Reshaping an antibody against a nuclear transport factor 2 family protein

A loop lysine on the target sits between two antibody aspartates, forming a salt bridge with each. The target is a nuclear transport factor 2 family protein from Alphaproteobacteria, and the binder is an antibody Fv. All structures and binding outcomes here come from computation, not experiment.

Target sequence: MPDAAEPDYDHLLRANLERVFNQRDGDARAAALAELYVDAPVMYEPDAIVEGRAAISAVAGALLERFGPDFVFTPDGPAVGHHGLGTLHWHAGPKDGPIAVTGADVAQITDGRIARLWVLLNPPAG

Starting antibody: VH: QITLKESGPTLVKPTQTLTLTCTVSGFSLTKVGVNWIRQPPGKALEWLGVIYTDGDTQYNAAFMSRLTITKDNSKNQVVLTMNNMDPVDTATYYCARRDQGSLALVFAYWGQGTLVTVSS VL: DIQMTQSPSSLSASVGDRVTITCKASQDIYNNLAWYQQKPGKAPKLLIYDASSRYTGVPDRFSGSGYGTDFTFTISSLQPEDIATYFCQQGSSNNITFGQGTKLEIK

Here is the predicted structure of the unmutated complex.
Amino acid sequence: MPDAAEPDYDHLLRANLERVFNQRDGDARAAALAELYVDAPVMYEPDAIVEGRAAISAVAGALLERFGPDFVFTPDGPAVGHHGLGTLHWHAGPKDGPIAVTGADVAQITDGRIARLWVLLNPPAG
Amino acid sequence: QITLKESGPTLVKPTQTLTLTCTVSGFSLTKVGVNWIRQPPGKALEWLGVIYTDGDTQYNAAFMSRLTITKDNSKNQVVLTMNNMDPVDTATYYCARRDQGSLALVFAYWGQGTLVTVSS
Amino acid sequence: DIQMTQSPSSLSASVGDRVTITCKASQDIYNNLAWYQQKPGKAPKLLIYDASSRYTGVPDRFSGSGYGTDFTFTISSLQPEDIATYFCQQGSSNNITFGQGTKLEIK
């Protein structure tokens, strides 16, 4: 039984949130993508399909600049997963400001790395 | 009523360390962070840094090596320390706070400012 | 760092005139732009955020527009109390930056 085939979903998805989507340094973000993602990953956003590590890095950087210098994603509990599928709930907004959005990352994991990532957004809270 | 007020020395000699205190009222330092911004005479405002509610800091890279921001939540005080002052650091120093209801990082509340002159 | 360039540096206008000030960013800042008024010896006062939204209590003669790199601030009918310096601010990057200001005088 391949024990090494079952990834640490919580470590991987939290690291993705912190070292990719909260990372404003483009070089550090690119290094994290090379560690955490397969060679040819795909990210699915509500309005776009983003193919490749470099494109994902560019989307993450642009998103942080669009939402301002103190915008941050914060995990809501641990990530969970099994059979190569993991999910992490999160909220995001300016640090010490209002919550702008809540959502979840859903990841397909291959050989301990993210192969596909769905970014799911919750409807605005009332 | 939300207020911020800067206090500290008005004259500092080159190479000395500047220490300024921002005393806040009408809100809690556990609920929103405080920024420091300065304005050299006749020049643009320069953002110096922020201390967040959890005590984390972010500094303008140009000042990072000589700038420290700390706070005491129970005293409603935020302290700016800036080492190795130079005459080019002569400016009015403000503490300021973001608008809590906005997603934008904009400064809705400012102290009156304190002029610090750096001169031999 | 994102540079913010204002035009003009100074401006003289008569009471009742329409006044327009521009601010240009060195890169795309989306709508992350604010406008401030500063009177001599006073702290800045927030007028406009998100490029076009008036802050609470700001008279409706003050307005802003723009997206991306080019932004405009307008006073529709200049009043004597509007004598001040006006600054833009970007809020897109880590290092918040301000325009150099436009000094507005009544002639």

Numbering runs sequentially along each chain. Antibody residues are marked heavy-chain or light-chain, and the rest, like that lysine, K95, are the target's. Each variant is built on the baseline, the best design so far, and its mutations carry forward only if it wins.

The first variant pairs heavy-chain D56W, at an aspartate bridging to K95, with light-chain N32I, at an asparagine hydrogen-bonded to the E65 and R66 backbone. Together they greatly weaken predicted binding. No reliable pose emerges, plausibly because neither hydrophobic replacement can reproduce those polar bonds.

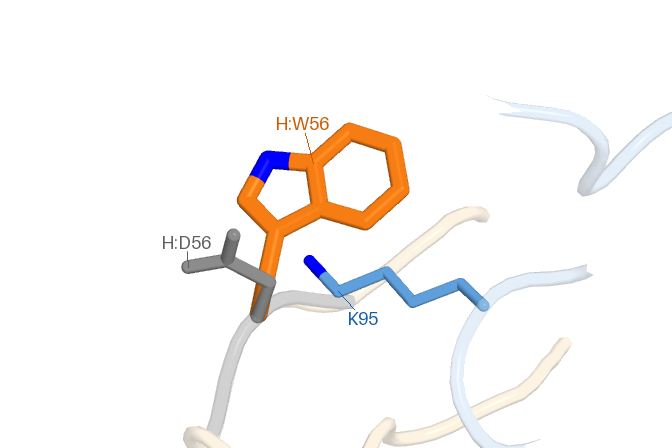
Heavy-chain D56W near K95, overlaid on the baseline pose, with the old side chain gray, the new one orange and target residues blue. In every panel, a dashed line is a polar contact in that particular model; a bond that most other predictions lack is treated as absent in the text.

Heavy-chain R98N replaces an arginine that pairs with D70 and rests against P94, while light-chain S93R replaces a serine grazing P69. The complex is predicted to form far less readily. Its geometry is uncertain, but the missing charge opposite D70 is a likely cause.

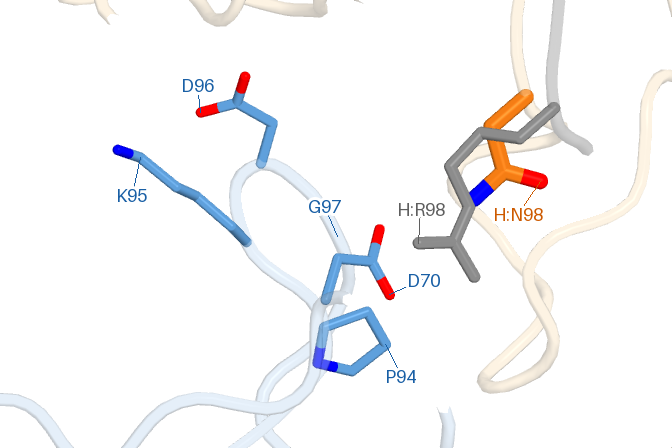
Heavy-chain R98N with D70 and P94 through G97.

Heavy-chain L103V and L105Y change two leucines, the first lying against P94, P98 and A100, the second against P69 and D70. For predicted binding the pair is beneficial, and it joins the baseline. Valine gives up P98, tyrosine keeps both partners, and heavy-chain G33 loses a backbone hydrogen bond to D96, so the contacts do not explain the gain.

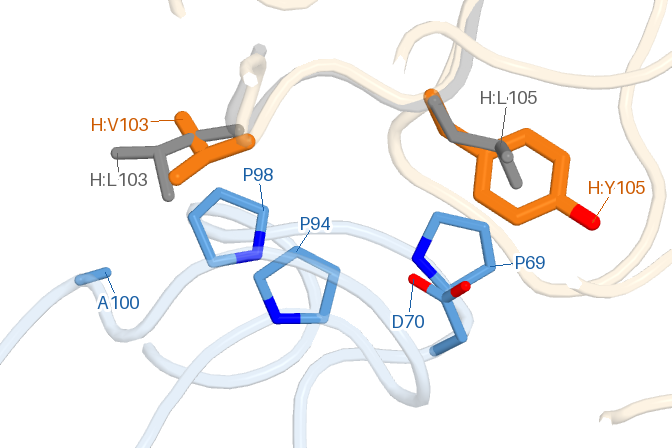
Heavy-chain L103V and L105Y with P69, D70, P94, P98 and A100.

Heavy-chain D54G alters the other aspartate at K95, and light-chain S92G a serine bonded to the E65 backbone. Grafting them onto the baseline sharply loosens its modelled grip. The pose is unresolved, perhaps because glycine has no side chain to supply either interaction.

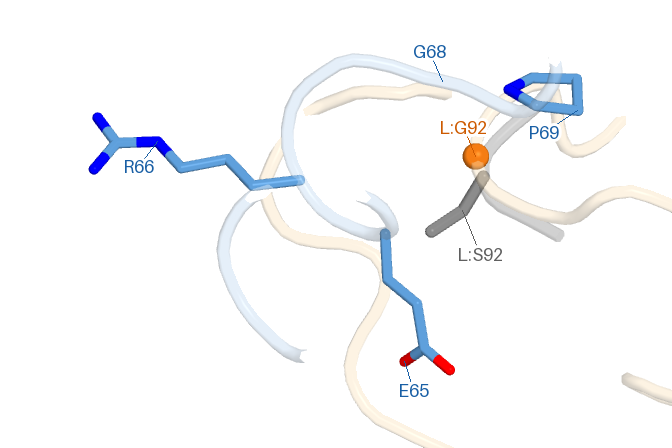
Light-chain S92G overlaid on the baseline pose near E65, R66, G68 and P69.

Heavy-chain Q58R, light-chain G91A and light-chain N94S change residues that skim P69, with the glycine also near G68 and the asparagine near R24. Predicted affinity stands above the baseline's, so all three carry forward. Their own contacts stay faint, but the arginine approaches D70 and light-chain I96 settles against P69. Either change could help.

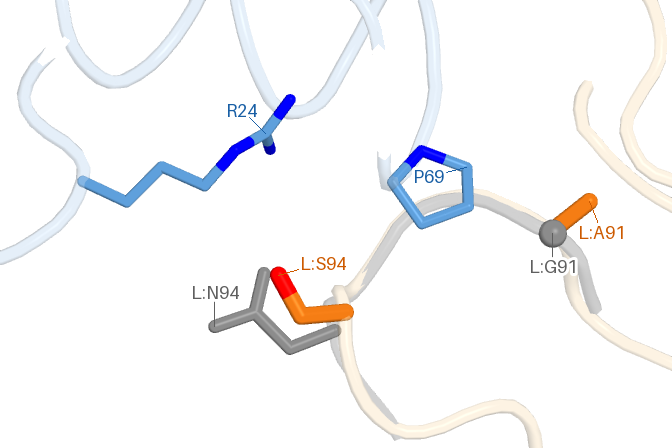
Light-chain G91A and N94S with R24 and P69.

Heavy-chain Y105W and light-chain Y30F swap tyrosines, the first touching P69 and D70, the second E65 and R66. The changes decrease predicted affinity. Phenylalanine keeps its neighbors, but tryptophan loses D70 and light-chain I96 leaves P69, suggesting the larger ring fits less well.

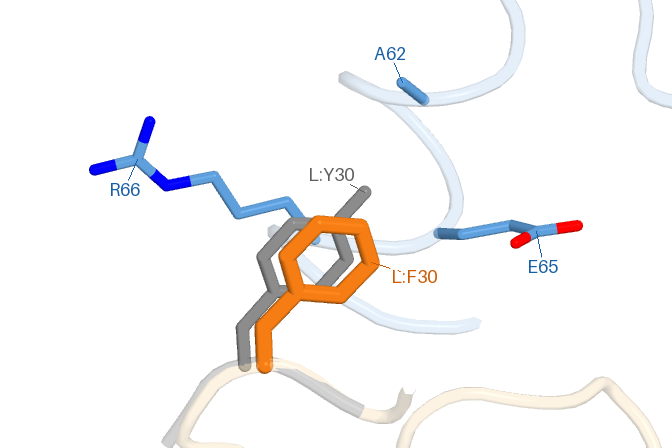
Light-chain Y30F with A62, E65 and R66.

Light-chain Y30S, at the ring against E65 and R66, comes with heavy-chain R58L and S102L. The arginine brushes P69 and D70, and the heavy-chain serine P94 and P98. This combination weakens predicted binding. Heavy-chain L58 meets P69, heavy-chain L102 grazes P98, and the new serine bonds to R66. However, the ring's contact with E65 goes, as does the light-chain N32 bond there, which may outweigh those gains.

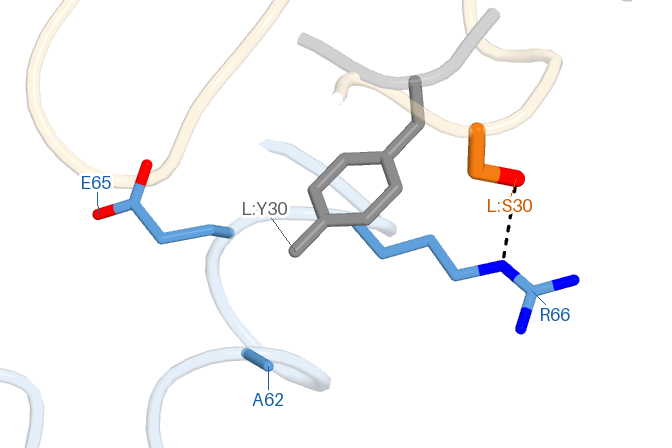
Light-chain Y30S with A62, E65 and R66.

Heavy-chain D54Q neutralizes a partner of K95, and light-chain A91V enlarges a residue skimming G68 and P69. The complex is expected to form much less readily. Without a dependable pose, lost charge and crowding are only possible explanations.

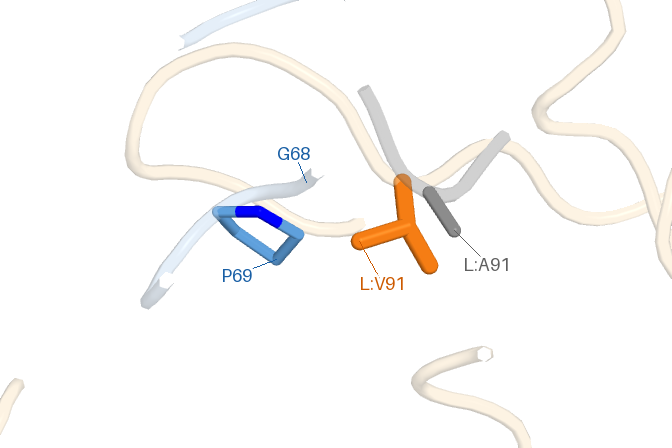
Light-chain A91V overlaid on the baseline pose near G68 and P69.

Heavy-chain G33K, Y52W and Y105H come together. The glycine grazes D96, the first tyrosine bonds to D70 and lies against K95 and D96, and the second touches P69 and D70. For modelled binding the set is strongly detrimental. No clear pose results, and added bulk near K95 and D96 may be responsible.

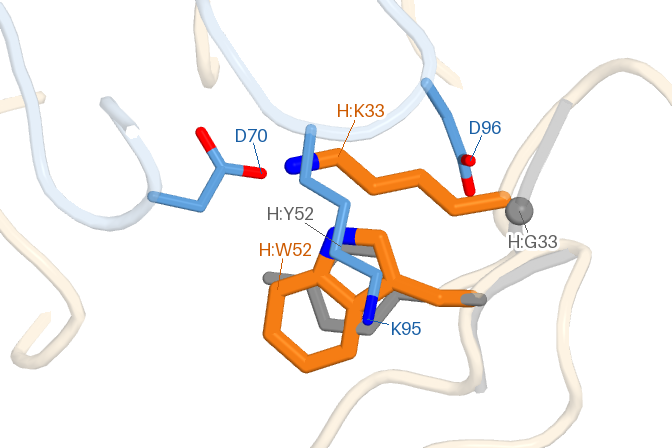
Heavy-chain Y52W and G33K overlaid on the baseline pose near D70, K95 and D96.

Heavy-chain S102R changes a serine at the fringe of P94 and P98, and light-chain S92Y the one bonded to E65. Adding them greatly loosens the predicted grip. The placement is again uncertain, though tyrosine seems too long to preserve serine's backbone bond.

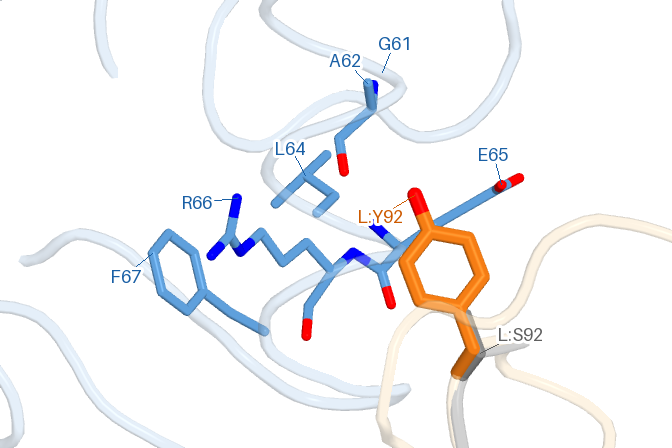
Light-chain S92Y overlaid on the baseline pose near L64, E65, R66 and F67.

Heavy-chain T53S trims a threonine that touches and hydrogen-bonds to D96, while light-chain A91G restores the glycine beside G68 and P69. Computed affinity rises above the baseline's, and both are kept. Serine retains the hydrogen bonds, glycine stays in faint contact, and heavy-chain G33 regains its bond to D96, although light-chain I96 leaves P69. Smaller side chains may let D96 seat better.

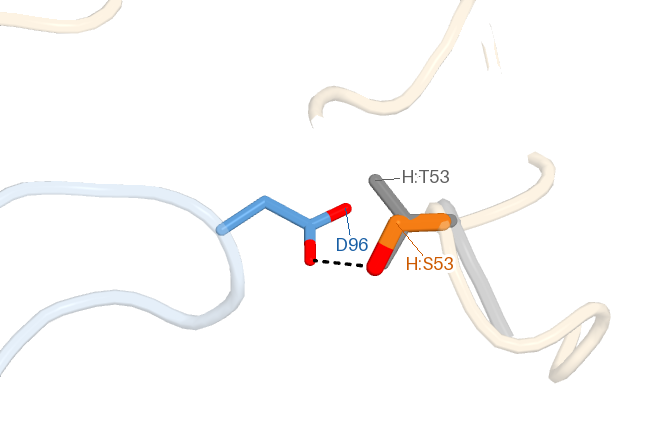
Heavy-chain T53S with D96.

Heavy-chain R58L and S102L return as a pair, with the arginine now against P69 and the serine skimming P94 and P98. They hardly alter predicted affinity, so the baseline stays. The first leucine makes no lasting contact and the second stays peripheral. Heavy-chain Q100 gains a bond to the D96 backbone as heavy-chain R98 leaves P94, perhaps an even trade. This points to light-chain Y30S as the earlier liability, though the baseline has since changed.

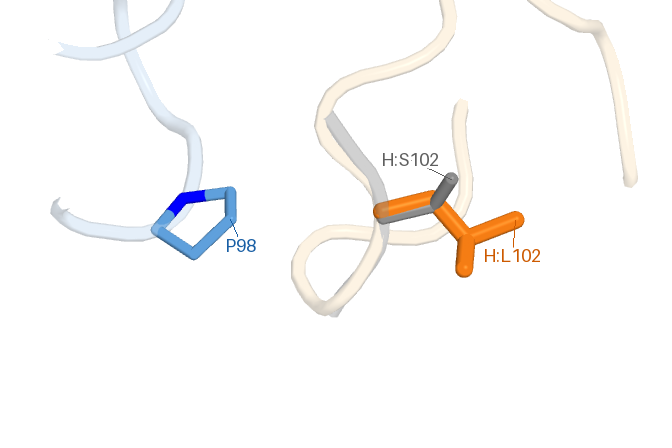
Heavy-chain S102L with P98.

Heavy-chain R58L, at P69, next accompanies light-chain N32Q and N95S. The first asparagine bonds to the E65 and R66 backbone, while the second has no stable partner. Predicted affinity falls far below the baseline's. Leucine touches P69 and serine grazes it, but glutamine only brushes R66 and F67, and light-chain Y30 loses E65. Glutamine's extra methylene probably puts the amide out of register.

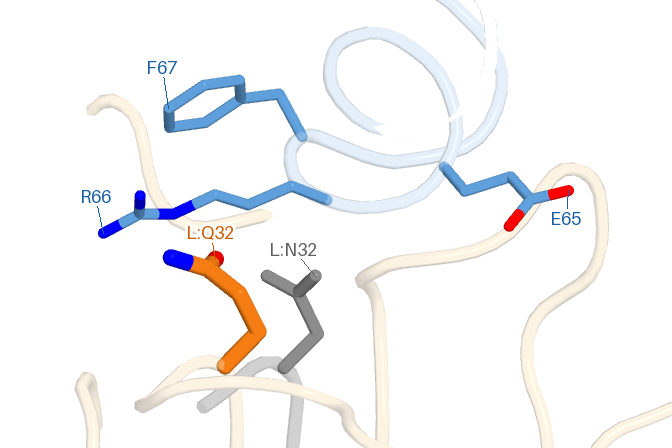
Light-chain N32Q with E65, R66 and F67.

Heavy-chain S102L, beside P94 and P98, is now paired with heavy-chain Y105L, restoring the leucine at P69 and D70. The complex is predicted to form more readily, and both enter the baseline. The leucines keep their predecessors' contacts, while heavy-chain R58 gains a salt bridge to D70 and heavy-chain R98 reaches D96. The benefit may therefore be indirect.

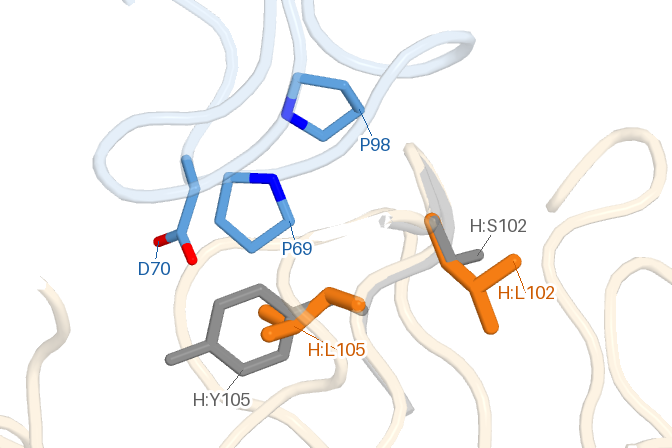
Heavy-chain Y105L and S102L with P69, D70 and P98.

Heavy-chain Q100Y replaces a glutamine skimming D96 through P98, and heavy-chain V103M a valine resting on P94. For predicted binding this is detrimental. Tyrosine meets D96 and methionine spreads across F71, P94, P98 and A100, but heavy-chain R98 loses D96 and heavy-chain L105 loses D70. The new contacts appear to displace more useful ones.

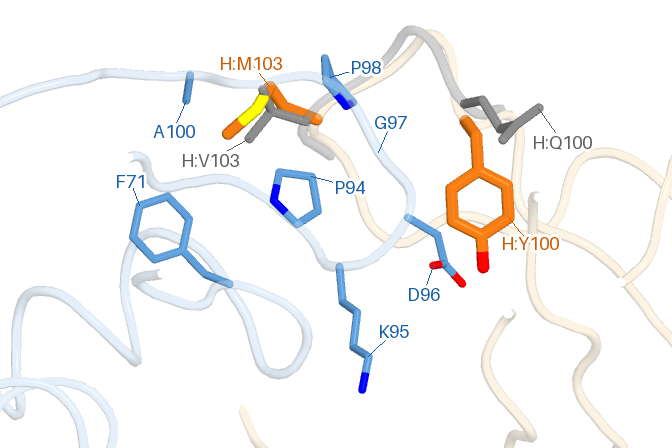
Heavy-chain V103M and Q100Y with F71, P94, D96, P98 and A100.

Light-chain Y30Q and S92A change the ring against E65 and R66 and the serine bonded to E65. They loosen the modelled grip. Glutamine bonds to the R66 backbone, but alanine makes only glancing contact and light-chain N32 loses its backbone bonds. Disruption of that network is the likely cost.

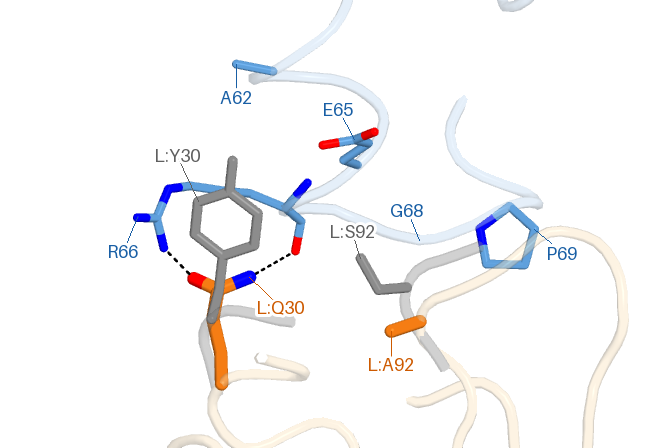
Light-chain Y30Q and S92A with E65, R66, G68 and P69.

Heavy-chain G33V alters the glycine bonded to D96, heavy-chain R58K the arginine at P69 and D70, and light-chain N32S the asparagine holding E65 and R66. Together they greatly decrease predicted affinity. Valine touches D96 without the bond, serine holds only R66, and lysine bonds to the P69 backbone but sits near the positive R24. Heavy-chain Y52 also loses its bond to D70. Lost polar contacts and charge repulsion probably add up.

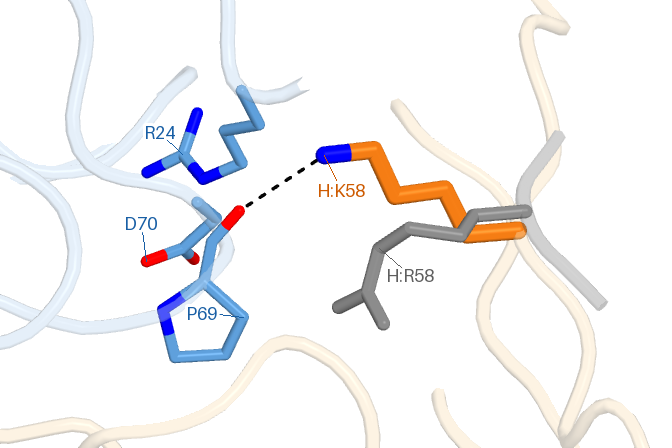
Heavy-chain R58K with R24, P69 and D70.

The best design is the baseline established by heavy-chain S102L and Y105L, and it is predicted to bind far better than the start. Its net mutations are heavy-chain T53S, Q58R, S102L and L103V, plus light-chain N94S.

Final antibody: VH: QITLKESGPTLVKPTQTLTLTCTVSGFSLTKVGVNWIRQPPGKALEWLGVIYSDGDTRYNAAFMSRLTITKDNSKNQVVLTMNNMDPVDTATYYCARRDQGLVALVFAYWGQGTLVTVSS VL: DIQMTQSPSSLSASVGDRVTITCKASQDIYNNLAWYQQKPGKAPKLLIYDASSRYTGVPDRFSGSGYGTDFTFTISSLQPEDIATYFCQQGSSSNITFGQGTKLEIK

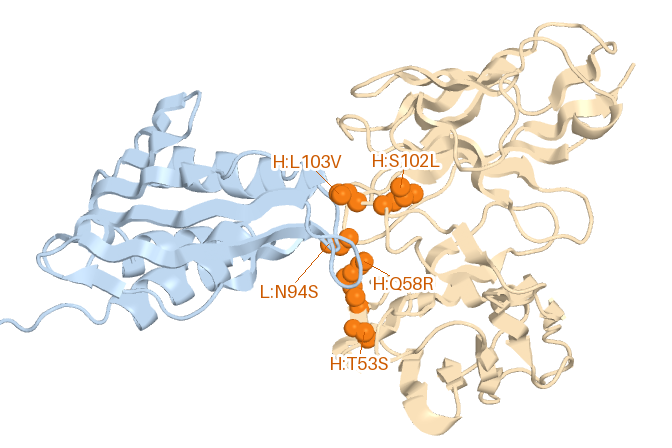
The final complex, with the target pale blue, the antibody pale orange and side chains that differ from the start as orange spheres.

The predictions favor matched charges across two target loops: heavy-chain D54 and D56 at K95, and heavy-chain R58 and R98 at D70. Heavy-chain Y52 spans both loops, while the small heavy-chain G33 and S53 hydrogen-bond to D96. Moderate hydrophobic side chains suit the prolines, with heavy-chain V103 at P94 and heavy-chain L105 at P69, where tyrosine also serves. At the helix end, E65 and R66 favor the ring of light-chain Y30 and the short polar side chains of light-chain N32 and S92.

Because mutations come in groups, individual roles remain inferences. Still, the predictions argue against removing the salt bridges, adding bulk around D96, or changing the reach of the light-chain side chains that hydrogen-bond to the target's backbone.